# Designing a nanobody against a hemerythrin-like protein

The target is a hemerythrin-like metal-binding protein from Rhodopseudomonas, possibly one domain of it: MTIVWKASYEIDNGIVDADHKAIIAGINEIRGLLDQEITSAKLIETIRELRALALAHFGREEQLQELLFFANQETHHLEHVQLIAELDQVIDGLSTIADTLPSAARFRLKGFFHRWILGHILTSDLEMQPYLSGAKSPTEGSEV

The starting binder is a nanobody (VHH): EVQLVESGGGLVQAGGSLRLSCVASGITVDDSIYAWYRQPPGNERDWVATIPSGSITYADSVKGRFTVSRDNAKNTLYLQMNSLEPEDTATYYCWDFIDLIWGQGTLVTVSS

The predicted pose of the binder on its target:
Amino acid sequence: MTIVWKASYEIDNGIVDADHKAIIAGINEIRGLLDQEITSAKLIETIRELRALALAHFGREEQLQELLFFANQETHHLEHVQLIAELDQVIDGLSTIADTLPSAARFRLKGFFHRWILGHILTSDLEMQPYLSGAKSPTEGSEV
Amino acid sequence: EVQLVESGGGLVQAGGSLRLSCVASGITVDDSIYAWYRQPPGNERDWVATIPSGSITYADSVKGRFTVSRDNAKNTLYLQMNSLEPEDTATYYCWDFIDLIWGQGTLVTVSS
């Protein structure tokens, strides 16, 4: 059940899309680990790598959004904060588990990571397309 | 959609016992990983116990005094607290860490 890059995810064919592809690869690595018996410690290590990728991407995205006068900047910032907090809460919970994860928990975590990437990175970020693709949305704020 | 509701808190004397309940809705308690946390007044939430479908883990401060269990027919998790100490005074929360859902909490006050 690997998440495959699709043309419908394209935003800028540049830095944003490169970051999204790296995050997809991180999610696919985590989902692959969840297909087998795994310790919480190994899973935490891999989620921390995803967290670092996501945090760096959100920083670049927010700078870009400011430059573009993107209308939904504040909403996206709050979504970014929430997405990082969700990863931190999963890491904290996993740190309380002494054994390997049971199969039911692994299945539900795969669903969590699918929703995590889909809800913002592969959906909400598409709102930036008109600002980047040459199909400019409103001209207010883009000129002096 | 997923909700957790804690109950069973109250005032108890040191050495006493309480049983807390966490009723889940929108999910079966067998399908996720749950934890009990507590927040002493003016402090951060501290982990108490985690109940996966296999091994149960406890914080060192509660081992031997607290027991977690579940009743699948009632879709309920329990925290049995024995030999309570004033340091156990806190608001107790049930947490579904897969869905990232917290209950609203139930207050336990242990008097000396």

The site on the target comprises helical residues from E86 to T96 and from A104 to R115, with I97, A98 and P102 in the loop between. The nanobody's CDR3 lies against the helices, CDR2 meets the loop region, and CDR1 reaches the target's A105 and R108. Numbering is sequential along each chain rather than by an antibody scheme.

All structures and binding effects here are computed, and none is an experimental result. Each variant is built on the best design so far and compared with it.

## CDR3 and the helices

Problem: Binder D99 forms a salt bridge with target R108. What does the replacement D99Y do?

Solution: Predicted binding is reduced, and no reliable pose emerges. Tyrosine carries no charge to pair with arginine, so the lost salt bridge is a likely cause.

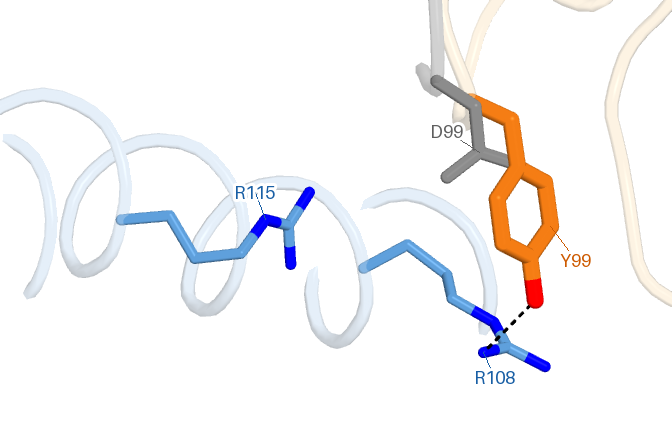
D99Y near target R108 and R115, with the old side chain gray, the new one orange and target residues blue. Only one of the repeated predictions is pictured each time, with dashes for its possible hydrogen bonds; the text follows the consensus of the predictions, so the two can differ.

Problem: Binder F97 packs against target V90, G93, L94 and I97, and binder L100 against target E86 and F112. How do F97V and L100I fare together?

Solution: Predicted binding is essentially unchanged, so neither is kept. V97 retains only target G93, while I100 adds target Q89 and V90. Binder D31 loses its backbone hydrogen bond to target R108, and binder S55 gains one to target D99. Both positions remain nonpolar, which may suffice.

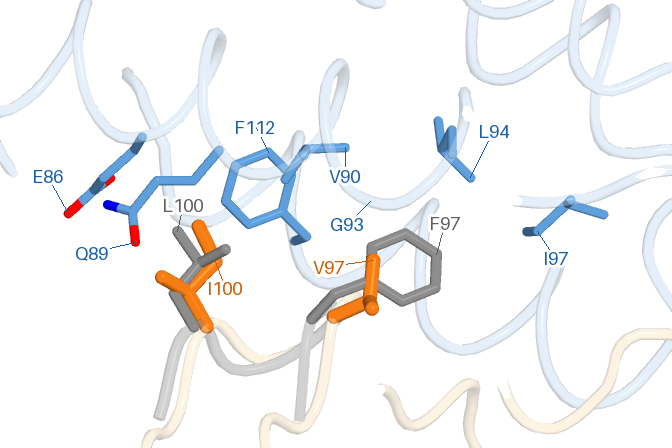
F97V and L100I with target E86, V90, G93 and F112.

Problem: What if F97V, at the contact around target G93, is paired with L100W, beside target E86 and F112?

Solution: This variant underperforms in silico and cannot be placed with confidence. It differs from the previous one only at binder position 100, where tryptophan is probably too bulky.

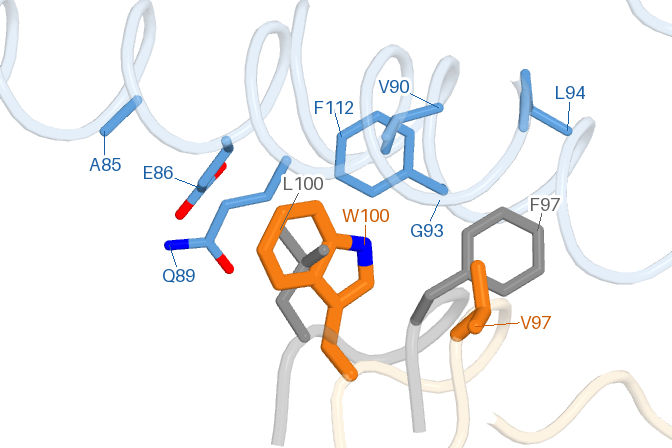
F97V and L100W with target E86, V90, G93 and F112.

## CDR2, CDR1 and the edge of the site

Problem: Binder P52 only grazes target P102. What follows from P52L?

Solution: It is predicted to bind worse, with an uncertain pose. Leucine may need more room than this position offers.

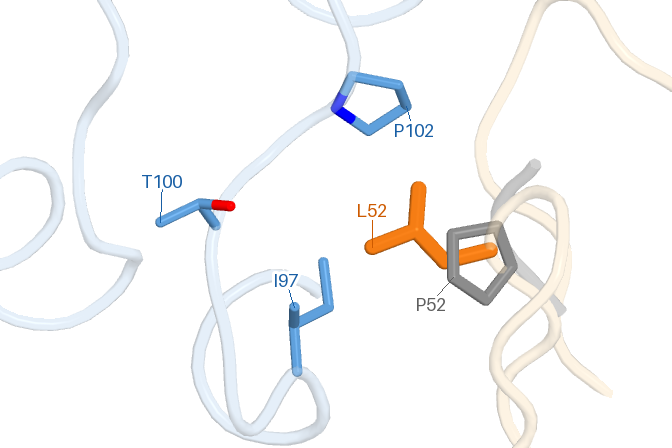
P52L near target I97, T100 and P102.

Problem: Binder D31 has a backbone hydrogen bond to target R108, and binder S55 a hydrogen bond to target D99. What is the effect of D31N with S55I?

Solution: The pair is expected to hurt, and the binding mode becomes unclear. One replacement removes a negative charge near arginine and the other a hydroxyl near aspartate. Either could be responsible.

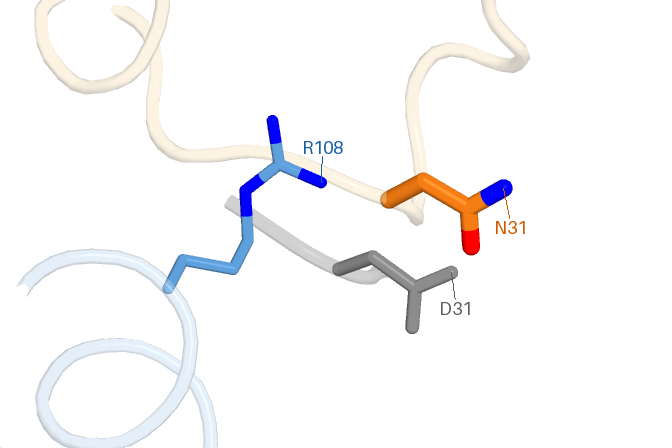
D31N beside target R108.

Problem: Binder S55 hydrogen-bonds to target D99. How does S55Y compare?

Solution: It is predicted to bind more weakly, without a dependable pose. Tyrosine keeps a hydroxyl, but on a large ring that may not fit where serine does.

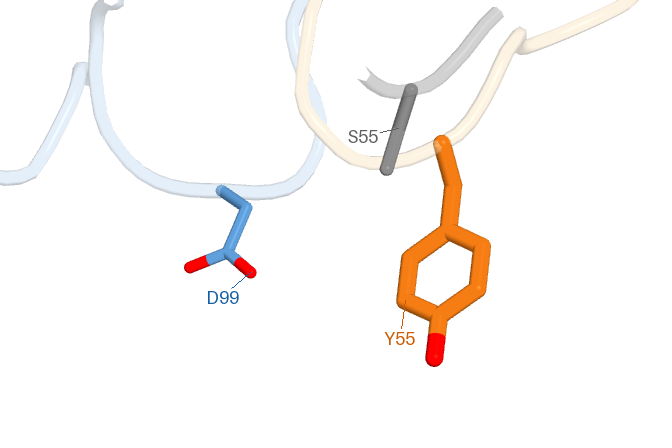
S55Y beside target D99.

## The CDR3 patch and its neighbours

Problem: The ring of binder F97 covers target V90, G93, L94 and I97. What does F97V do alone?

Solution: It makes little predicted difference and is not kept. Valine touches only target G93. Binder T50 gains packing on target T96, while binder D31 loses its bond to target R108. The ring's wider contacts appear dispensable.

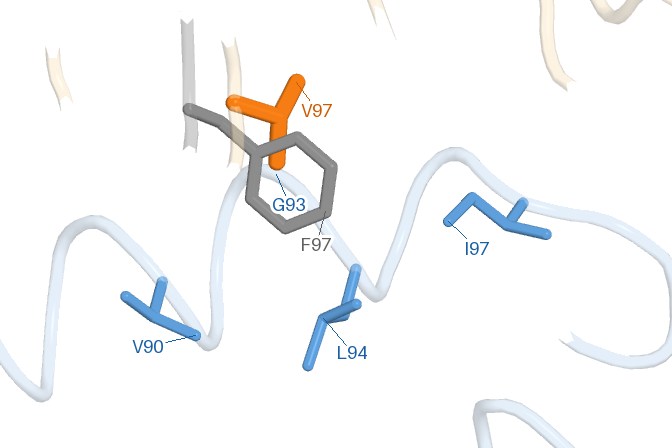
F97V with target V90, G93, L94 and I97.

Problem: Binder I98 rests on target R108 and L109, and binder L100 on target E86 and F112. What happens with I98Y and L100H?

Solution: Predicted binding is reduced, and no convincing complex forms. Two rather polar rings may suit this patch poorly, though their effects cannot be separated.

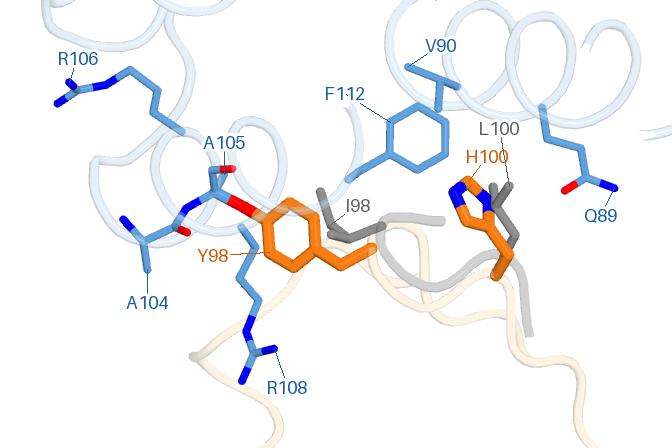
I98Y and L100H with target V90, A105, R108 and F112.

Problem: Binder S32 brushes target R108, and binder F97 lies over the patch around target G93. How do S32E and F97T perform?

Solution: They underperform in silico, leaving the pose in doubt. Threonine resembles the tolerated valine in shape, so its hydroxyl is one suspect. The longer, charged glutamate is another.

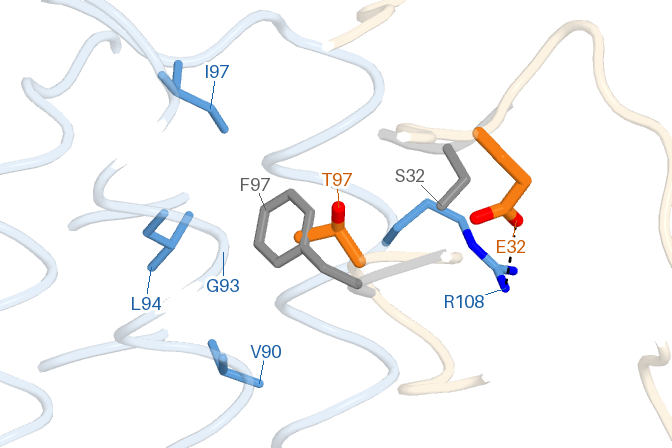
S32E and F97T with target G93, L94, I97 and R108.

Problem: Binder P52 has just a faint contact with target P102. What about P52A?

Solution: Predicted binding stays about level, and the replacement is set aside. A52 makes no lasting target contact, and the hydrogen bonds from binder D31 and S55 disappear. Given the leucine result, small size may matter more here than proline's ring.

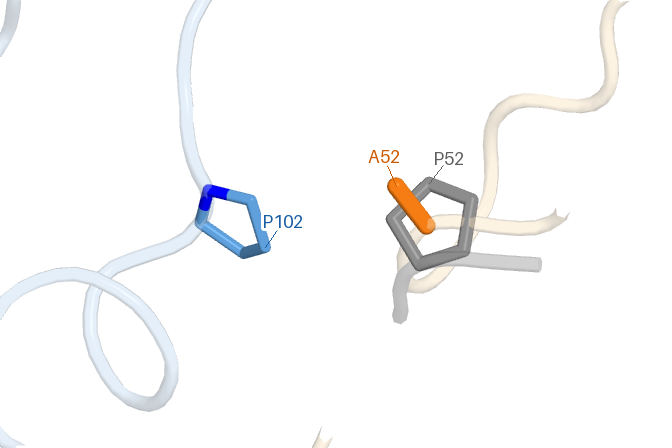
P52A near target P102.

Problem: Binder L100 sits against target E86 and F112. What comes of L100A?

Solution: This is expected to hurt, and no firm pose is found. A methyl group probably cannot reach those partners, so the position seems to need a medium-sized side chain.

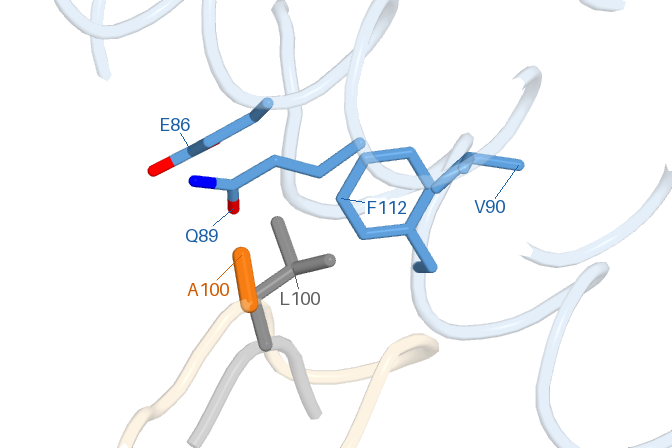
L100A with target E86, Q89, V90 and F112.

## Around the target's P102

Problem: Binder I33 touches target A105. What does its isomer do in I33L?

Solution: It outperforms in silico and becomes the best design so far. L33 keeps target A105 and adds target I97 and P102, while binder T50 gains packing on target T96. Leucine branches farther from the backbone, which likely lets it span these nonpolar residues.

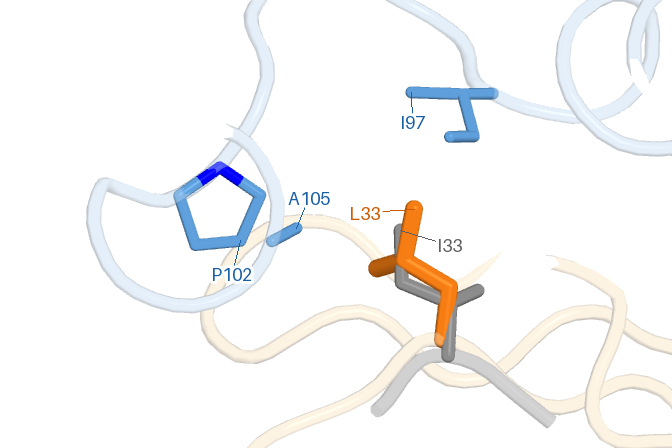
I33L with target I97, P102 and A105.

Problem: Binder S53 lies against target P102. With L33 in place, what does S53G do?

Solution: Predicted binding is improved, and G53 is carried forward. Glycine has no steady target contact, so contacts do not explain the gain. It may let CDR2 turn more comfortably.

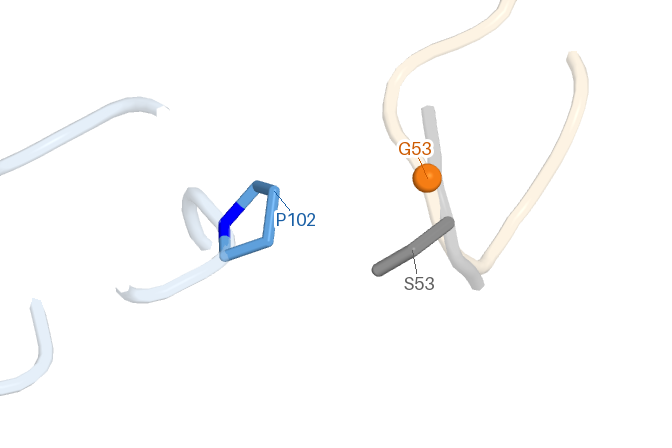
S53G near target P102.

## Across the two helices

Problem: Binder F97 now packs against target G93, L94 and I97. What is the effect of F97Y?

Solution: It is predicted to bind far worse, with no trustworthy pose. The added hydroxyl probably crowds this nonpolar surface or is buried without a partner.

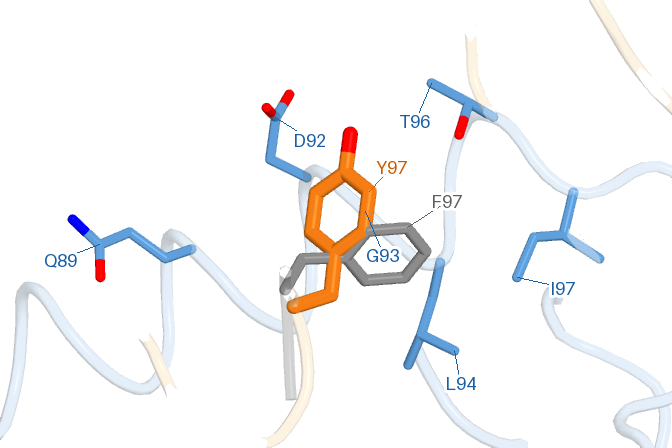
F97Y with target G93, L94, T96 and I97.

Problem: Binder I98 now contacts target A105, R108 and L109, and binder L100 contacts target E86, Q89 and V90. How do I98V and L100I fare?

Solution: Predicted binding is sharply reduced, and the pose is unresolved. L100I was tolerated in an earlier pairing, which casts suspicion on the shorter valine without isolating it.

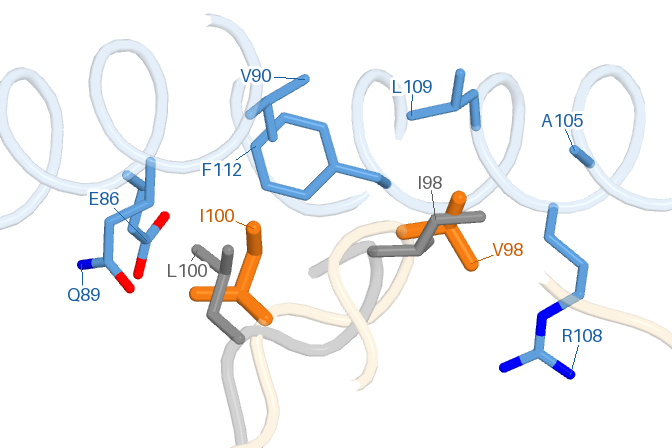
I98V and L100I with target E86, V90, A105, R108 and L109.

Problem: Binder P52 now touches target I97, and binder F97 touches target G93, L94 and I97. What happens when P52A accompanies F97I?

Solution: The variant is predicted to bind much more tightly, and both replacements join the best design so far. Binder A52 still meets target I97, while binder I97 keeps only target G93. The new contacts arise in CDR1: the binder's T28 forms a backbone hydrogen bond and its D30 a salt bridge with target R108, and its S32 packs on target A104.

Smaller side chains may let the nanobody settle with CDR1 closer to the helix. Neither replacement can take the credit, since P52A was neutral on an earlier design and F97I is not tested alone.

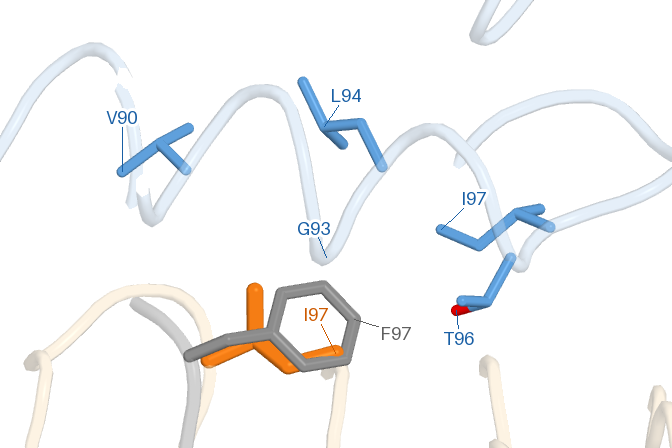
F97I with target V90, G93, L94, T96 and I97.

Problem: Binder I98 meets target A105, R108 and L109, and binder L100 meets target E86, Q89, V90 and F112. What do I98Q and L100I do?

Solution: Predicted binding holds roughly steady, and the pair is not adopted. Q98 loses target A105 but keeps the other two, I100 retains all of leucine's partners, and binder W102 gains a hydrogen bond to target Q89. Compared with the valine and tyrosine variants, this hints that position 98 needs reach without a ring.

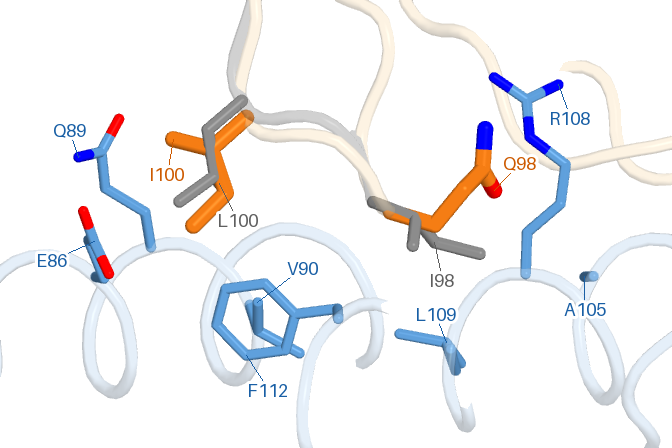
I98Q and L100I with target E86, V90, R108, L109 and F112.

Problem: Binder S32 nestles against target A104 and A105. What does S32L do?

Solution: It underperforms badly in silico. L32 makes no stable target contact, and although binder D31 picks up target A104, binder T28 and D30 both lose their bonds to target R108. Leucine probably pushes CDR1 out of position.

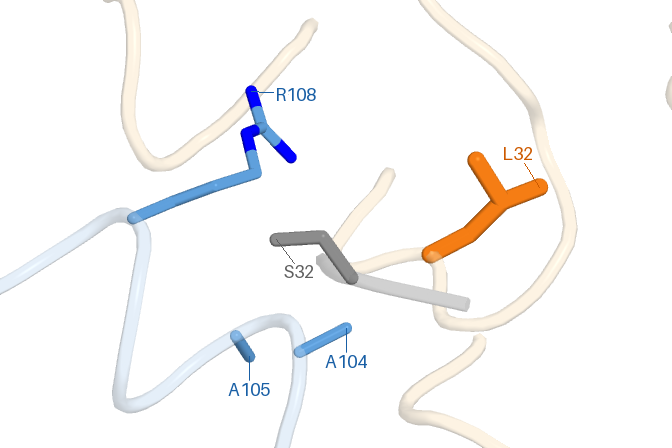
S32L with target A104, A105 and R108.

## What the target wants

The best design overall carries I33L, P52A, S53G and F97I. It has a confidently modelled interface and is predicted to bind far better than the start.

Its sequence is: EVQLVESGGGLVQAGGSLRLSCVASGITVDDSLYAWYRQPPGNERDWVATIAGGSITYADSVKGRFTVSRDNAKNTLYLQMNSLEPEDTATYYCWDIIDLIWGQGTLVTVSS

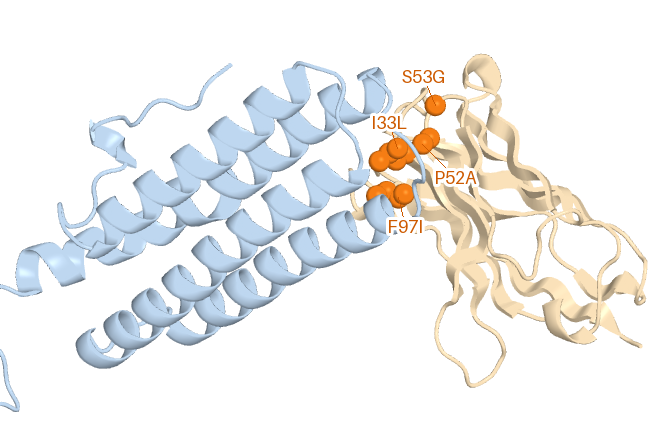
The final complex, with the target pale blue, the binder pale orange and side chains that differ from the start as orange spheres.

The predictions favor acidic residues around target R108. The binder's D30, D96 and D99 all form salt bridges with it, and binder D99 also reaches target R115.

They also favor moderately sized aliphatic side chains on the nonpolar surfaces: binder L33 across target I97, P102 and A105, binder I97 over target G93, and leucine or isoleucine at binder position 100 beside target V90 and F112. Binder position 98, against target R108 and L109, appears to accept isoleucine or glutamine. The binder's W47, T50 and T57 hold target T96, and its W95 covers target Q89 and G93, though these four are never varied.

Binder positions 32, 52 and 53 do best in the models when small. The things to avoid are bulk at 32, 52 and 55, a hydroxyl at 97, tyrosine in place of the aspartate at 99, and a side chain at 100 as small as alanine or as large as tryptophan.